User: The target is a HEPN domain-containing protein from Thermoprotei: MSFLLENAKNFFHDANRDFEEGIWNLSVFRSEQALQLCVKYKLYTYLGDYTKTHNLKELLEALKRFENVNVDSLMVDFLTQSYMSKRYLPYVFSKETAEKVLKFVENLMKMLKCL

The starting design is a 94-residue minibinder: SSPAERRLAERIARAFDRIGDILGAGEPGAVESAYDRLAALDDADLSDDLRRAKRQLLDLLRKNIGSATPSTLALLSSLHHDIARYTREQARRN

A model of the two together, with the target as the first chain:
Amino acid sequence: MSFLLENAKNFFHDANRDFEEGIWNLSVFRSEQALQLCVKYKLYTYLGDYTKTHNLKELLEALKRFENVNVDSLMVDFLTQSYMSKRYLPYVFSKETAEKVLKFVENLMKMLKCL
Amino acid sequence: SSPAERRLAERIARAFDRIGDILGAGEPGAVESAYDRLAALDDADLSDDLRRAKRQLLDLLRKNIGSATPSTLALLSSLHHDIARYTREQARRN
């Protein structure tokens, strides 16, 4: 499914652009979306289908049945909460927070061959 | 905001900063200490937004007791400092 992979890459590029422009909250959200689509793509490659959930933690747990994915559980919990809240968080993330997220997502997407 | 509201906001912001500092220092038991301090904040002193942030952070801390890495401690620290900044900014605008 090339659309999932292409969209994952596009969201990651958007997250980097947001970060360079100092739009920290948007960079965090687009980083999470990029990773979510990357994991859905990988699940599709193994299963011929993918779960319809938007819960990143559930997606990564499903992927562990097929790949040895060693991920920081707190970062995954944080990103899952951020997406599932369905609202902007009440506070503006710092550059430092957005940078940590961007690096985490980049490293994981490279390991999964989405980048 | 009134002088009393501004003093309360500063006290709350300092509490979040202290929790962030504990997490950033990364001493043994930092997650457990941060959890206890965050849980001790009185909900009556917190706006609805801050109560939601408190609950979210408590959930993250609880799920990661005993397993935090330096990078996870740095993220948790950064989040608490972000909330402290938000708290001060809200008081200044209101």

Where do they meet?

Expert: Binder helices 3 and 4 cover a hydrophobic patch formed by the target's Leu74, Met75 and Phe78, and reach a target loop that includes Pro90 through Ser94. Polar target residues, among them Asp72, Asp77, Gln81 and Thr97, border the patch. Every structure and every effect on binding here is a computational prediction, not a measurement.

User: My colleague thinks Arg52→Lys in the binder weakens binding. Is that true?

Expert: No, predicted binding is comparable. Arg52, on helix 3, has no stable contact with the target. Lysine rests against the target's Arg87, bringing two positive charges together, while binder Thr72 gains a hydrogen bond to target Asp72. The starting design remains the running best.

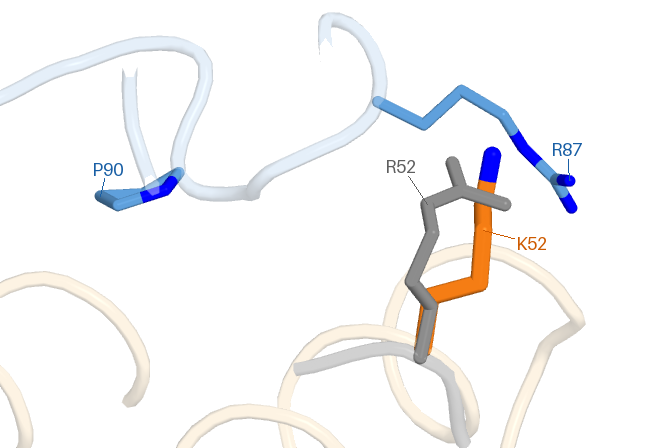
Arg52→Lys near target Arg87 and Pro90, with the old side chain gray, the new one orange and target residues blue. Dashes in these pictures mark polar contacts in a single prediction; the discussion ignores those that don't recur across predictions.

User: Tell me plainly whether Leu75→Ala helps or harms binding.

Expert: It harms predicted binding severely, and is dropped. Leu75, on helix 4, sits against the target's Leu74, Met75 and Phe78. With alanine, the binder cannot be placed reliably, probably because a methyl group leaves too much of that patch uncovered.

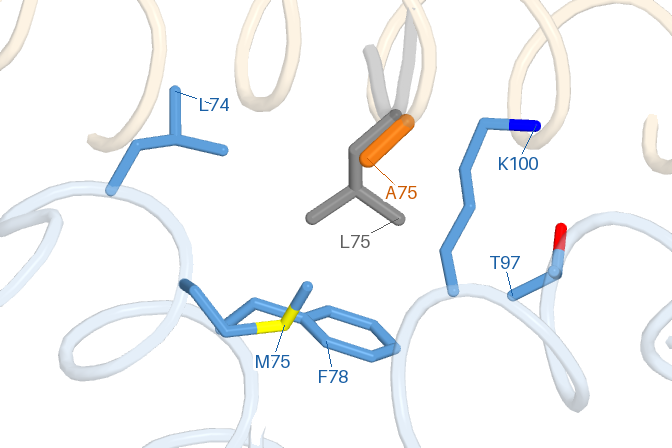
Leu75→Ala, overlaid on the earlier pose, with target Leu74, Met75, Phe78, Thr97 and Lys100.

User: Claim: the Ala53→Leu mutant binds better than the running best. Agree or disagree?

Expert: Disagree; it is predicted to be about equal. Ala53, on helix 3, only grazes target Tyr91. Leucine reaches target Pro90, and binder Arg85 gains a hydrogen bond to the backbone of target Val92. These additions bring no clear benefit, so alanine stays.

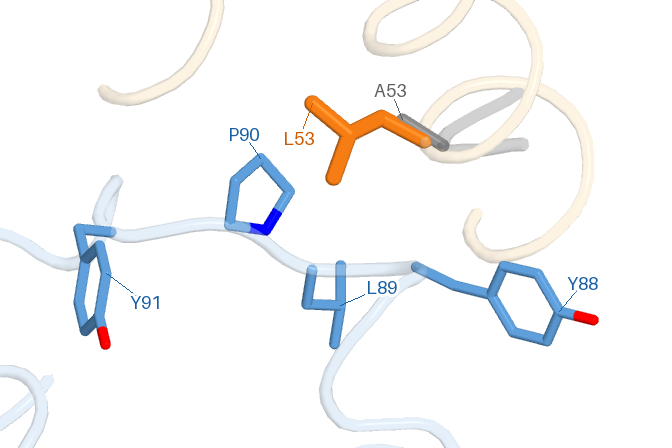
Ala53→Leu beside target Tyr88, Leu89, Pro90 and Tyr91.

User: Will the target be bound less tightly after Leu60→Tyr/Leu75→Trp/Tyr86→Trp?

Expert: Yes, far less tightly in the prediction, so none is kept. In the running best, Leu60 on helix 3 touches target Asp77, Phe78 and Gln81, Leu75 covers the hydrophobic patch, and Tyr86 on helix 4 meets target Pro90. The mutant has no dependable bound arrangement. Three larger side chains may crowd the interface, but no single one can be blamed.

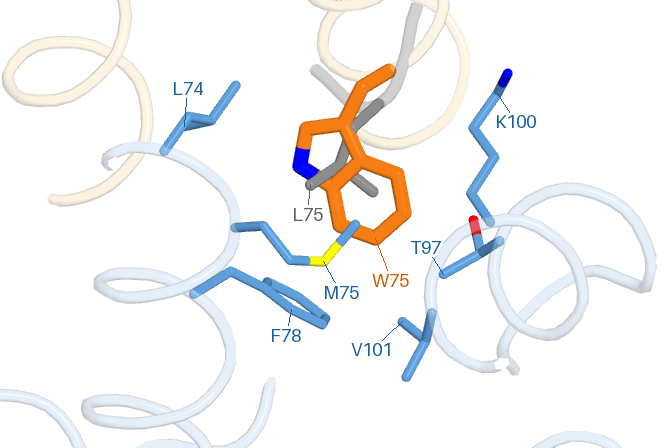
Leu75→Trp among target Leu74, Met75, Phe78, Thr97, Lys100 and Val101.

User: Evaluate the effect of Ser78→Tyr on affinity.

Expert: There is no discernible effect on computed affinity. Ser78, on helix 4, hydrogen-bonds to target Ser94 and Thr97, whereas tyrosine lies against target Glu96 and Lys100. Binder Ser71 and Arg85 also gain hydrogen bonds, to target Lys100 and the Val92 backbone respectively. Gains and losses seem to cancel, and serine stays.

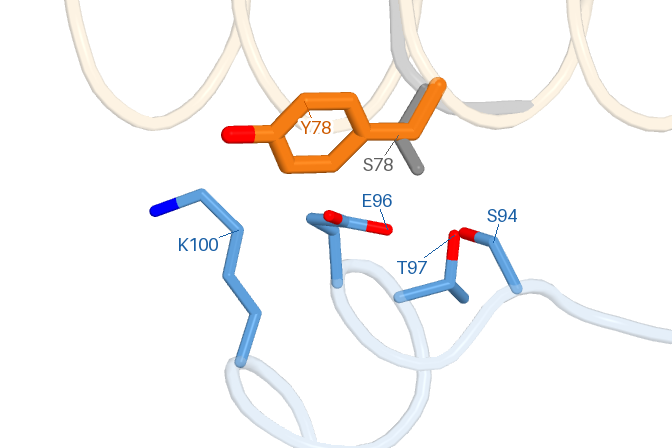
Ser78→Tyr with target Ser94, Glu96, Thr97 and Lys100.

User: My colleague expects Leu75→Phe to bind more poorly than the running best. What is your opinion?

Expert: It is predicted to bind more strongly, and becomes the running best. Phenylalanine keeps leucine's contacts with target Leu74, Met75 and Phe78 and extends to Thr97, Lys100 and Val101. The ring apparently fills the space between these helical residues more completely, outweighing a lost hydrogen bond from binder Ser78 to target Ser94.

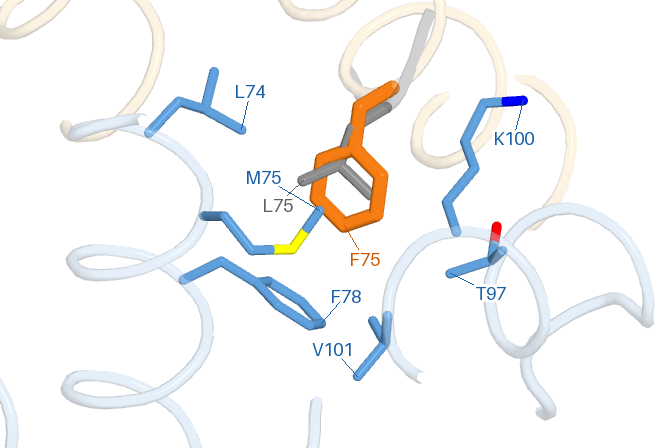
Leu75→Phe among target Leu74, Met75, Phe78, Thr97, Lys100 and Val101.

User: Does Tyr86→Ser help or harm?

Expert: It helps predicted binding and is carried forward. Tyrosine at this point leans on the target's Pro90 and Tyr91. Serine keeps the Tyr91 contact and adds a hydrogen bond to the backbone of target Val92. A short polar side chain seems better placed than a bulky ring to engage this loop's backbone.

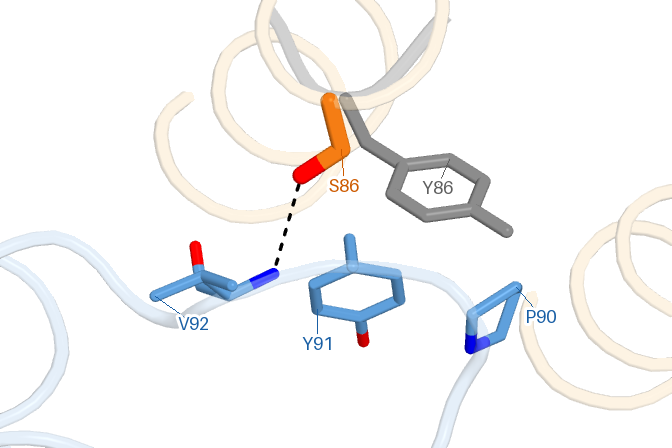
Tyr86→Ser beside target Pro90, Tyr91 and Val92.

User: Claim: Ala74→Pro improves on the running best. Do you agree?

Expert: I disagree; modelled binding is about equal, so alanine stays. Either residue at this helix 4 position only brushes target Lys100. A new hydrogen bond from binder Asn64 to the backbone of target Leu74 makes no evident difference.

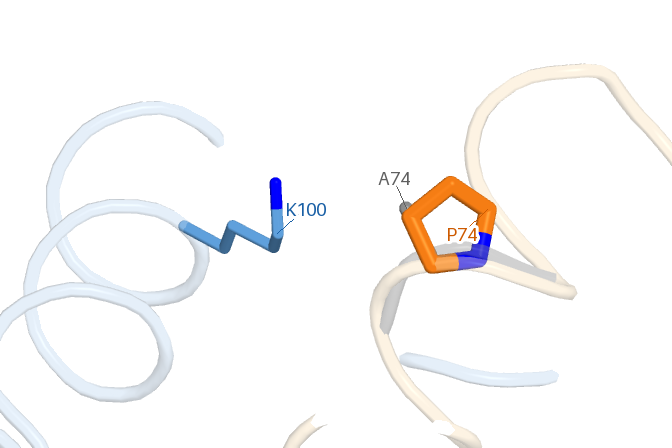
Ala74→Pro near target Lys100.

User: Will Leu60→Ile loosen the hold on the target?

Expert: Yes, binding is predicted to be weaker, and leucine is retained. Leucine here contacts target Asp77 and Phe78; isoleucine keeps Phe78 but exchanges Asp77 for Leu74 and Gln81. The contacts alone don't explain the loss, though a side chain that branches closer to the backbone may fit this helical position less well.

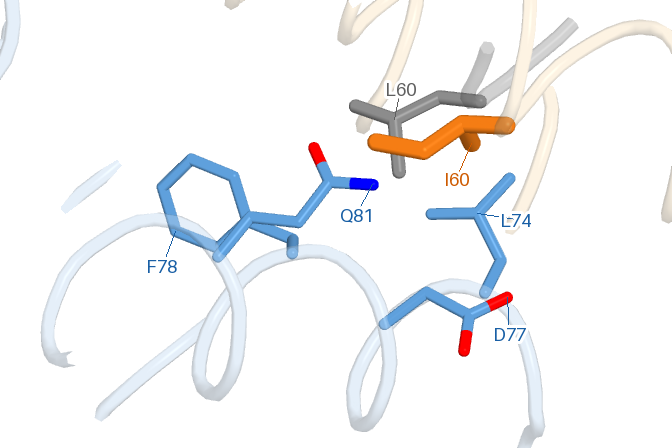
Leu60→Ile with target Leu74, Asp77, Phe78 and Gln81.

User: Evaluate what Leu50→Gln/Arg52→Gly/Leu79→Tyr does to affinity.

Expert: Predicted affinity falls sharply, and the mutant is set aside. On helix 3, position 50 has no lasting target contact either way, while glycine gives up most of Arg52's contact with target Arg87. On helix 4, Leu79 touches target Phe78, Tyr91 and Phe93, and tyrosine loses Tyr91.

Binder Gln56 gains hydrogen bonds to target Ser82 and the Phe78 backbone, but binder Ala53, Gln56 and Asn64 lose their respective contacts with target Pro90, Leu89 and Leu74. Glycine may destabilize its helix, or tyrosine may shift the interface; their effects cannot be separated.

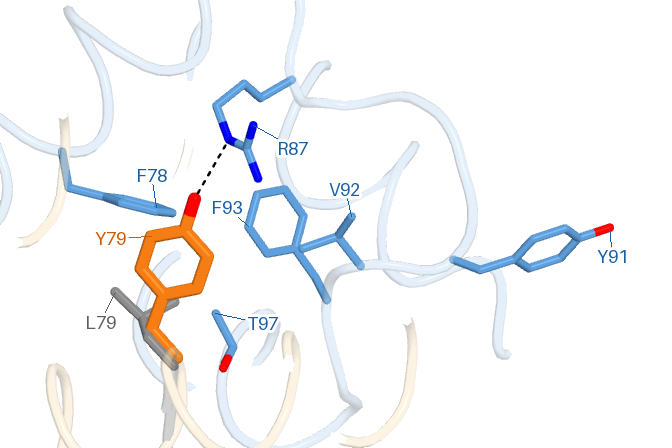
Leu79→Tyr with target residues including Phe78, Tyr91 and Phe93.

User: Is it true, as my colleague thinks, that Asp82→Trp binds more poorly?

Expert: Yes, far more poorly by prediction, so aspartate stays. From helix 4, Asp82 nestles against target Tyr91, Phe93 and Ser94, and hydrogen-bonds to Thr97 and to both the backbone and side chain of Ser94. The tryptophan mutant yields no trustworthy complex, probably because a large indole cannot reproduce the compact carboxylate's network.

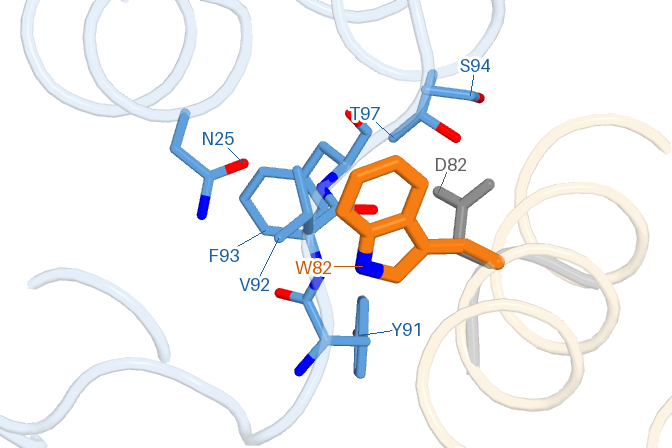
Asp82→Trp, overlaid on the earlier pose, with target residues including Tyr91, Phe93, Ser94 and Thr97.

User: Plainly, does Gln56→Leu help or harm?

Expert: It harms modelled binding and is not kept. Gln56, on helix 3, lies against target Gln81 and Leu89, while leucine retains only Gln81. Glutamine's longer reach and polar tip may suit this partly polar surface better.

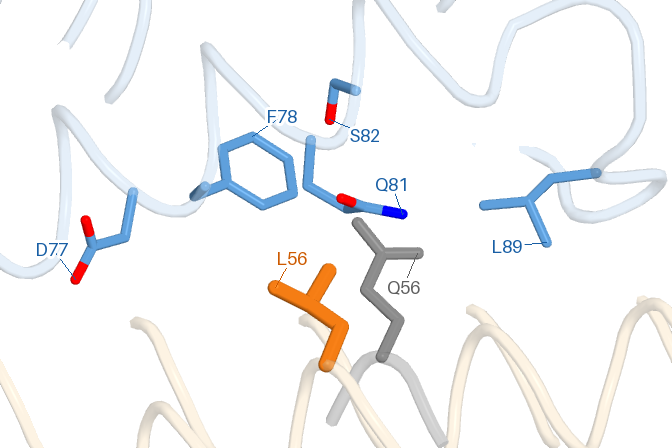
Gln56→Leu with target Asp77, Phe78, Gln81, Ser82 and Leu89.

User: Claim: the Gln90→Met mutant is a better binder. Agree or disagree?

Expert: Disagree; the prediction is about the same, and glutamine remains. Both side chains, near the end of helix 4, only skim the target's Pro90, so extra hydrophobicity probably has little to act on.

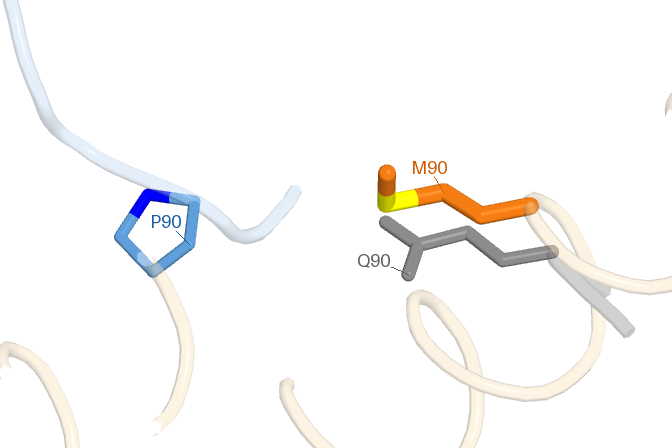
Binder Gln90→Met near target Pro90.

User: Will the target be held less tightly after Thr72→Gln?

Expert: No, it is predicted to be held much more tightly, making this the running best. Thr72, early in helix 4, touches target Leu74. Glutamine keeps that contact and also meets target Asp72, forming a hydrogen bond. Its longer side chain plausibly brings a donor within easy reach of the carboxylate. The gain comes even though binder Gln56 loses contact with target Leu89, and binder Leu79 with target Phe93.

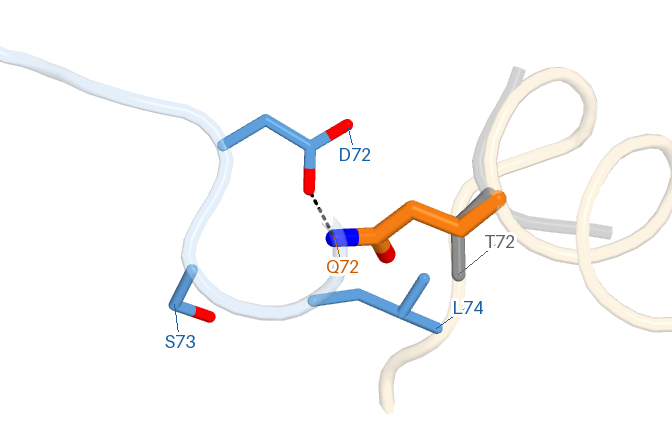
Binder Thr72→Gln with target Asp72, Ser73 and Leu74.

User: Assess the effect of Leu57→Phe/Phe75→Met/Leu76→Trp on affinity.

Expert: Computed affinity drops steeply, and none is carried forward. Beforehand, Leu57 on helix 3 scarcely reaches target Tyr91, Phe75 fills the hydrophobic patch, and Leu76 on helix 4 touches target Leu74. The mutant's position on the target is too uncertain to read. Losing the ring at 75 is a plausible cause, but so is added bulk at 57 or 76.

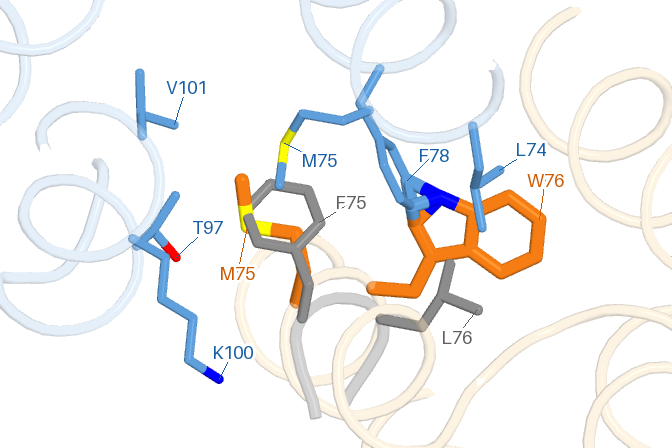
Phe75→Met/Leu76→Trp with target Leu74, Met75, Phe78, Thr97, Lys100 and Val101.

User: My colleague suspects Ile83→Val weakens binding. Does it?

Expert: No, expected binding is comparable, and the running best is unchanged. Both residues contact target Tyr91 from helix 4, so isoleucine's extra carbon appears dispensable.

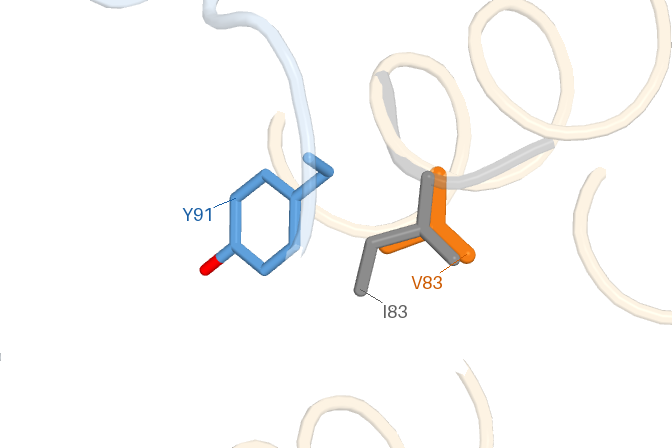
Ile83→Val beside target Tyr91.

User: Tell me whether Asn64→Arg/Ile83→Val/Ser86→Asp helps or harms.

Expert: It helps predicted binding, and all three are kept. Asn64, on helix 3, touches target Leu74. Arginine preserves that contact, hydrogen-bonds to the backbone and side chain of target Ser73, and forms a salt bridge with target Asp77. Val83 still meets target Tyr91. Asp86 keeps serine's contact with target Tyr91 and its bond to the Val92 backbone, and now rests against Val92, but loses a bond to the Pro90 backbone.

Elsewhere, binder Arg52 reaches target Pro90 and binder Gln56 gains hydrogen bonds to target Gln81 and Ser85, while binder Asp59 loses its bond to Gln81. Since Ile83→Val alone is neutral, the benefit probably involves Arg64, Asp86 or both, but neither substitution is isolated.

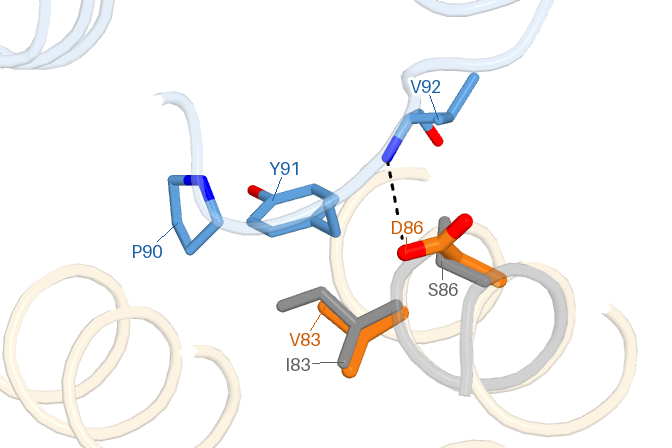
Ser86→Asp/Ile83→Val beside target Pro90, Tyr91 and Val92.

User: Which design ranks highest overall?

Expert: The one carrying Asn64→Arg/Thr72→Gln/Leu75→Phe/Ile83→Val/Tyr86→Asp. It is predicted to bind far better than the start, and its interface is modelled with confidence. Its sequence is: SSPAERRLAERIARAFDRIGDILGAGEPGAVESAYDRLAALDDADLSDDLRRAKRQLLDLLRKRIGSATPSQLAFLSSLHHDVARDTREQARRN

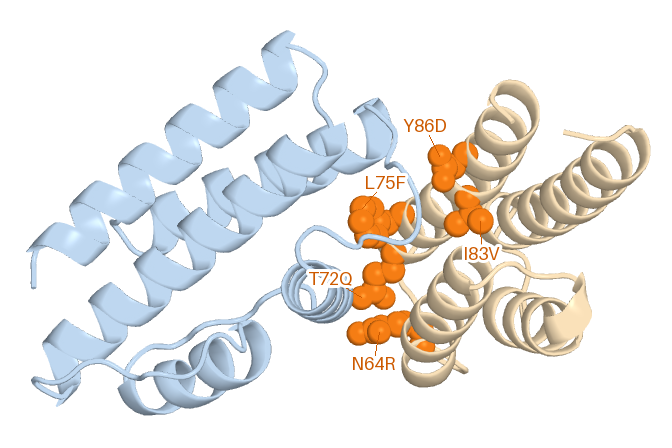
The final complex, with the target pale blue, the binder pale orange and side chains that differ from the start as orange spheres.

User: What does this target want from a binder?

Expert: The predictions favor a closely fitted hydrophobic center with polar partners around it. At binder position 75, phenylalanine does best against the target's Leu74, Met75 and Phe78, with binder leucines at 60, 76 and 79 around it. At the rim, they favor glutamine at 72 to reach target Asp72, glutamine at 56 beside target Gln81, and aspartate at 82 for target Ser94 and Thr97. Position 86 suits a short polar residue that bonds to the target's Val92 backbone. Arginine at 64, paired with target Asp77, is supported only as part of a combination.

The predictions disfavor alanine at 75, isoleucine at 60, leucine at 56 and tryptophan at 82, and every combination that introduces large aromatics fares badly, although the individual causes are unresolved. The single substitutions at binder positions 52, 53, 74, 78, 83 and 90 change little, which suggests that the fit at the center and the placement of hydrogen bonds matter more than simply adding contacts.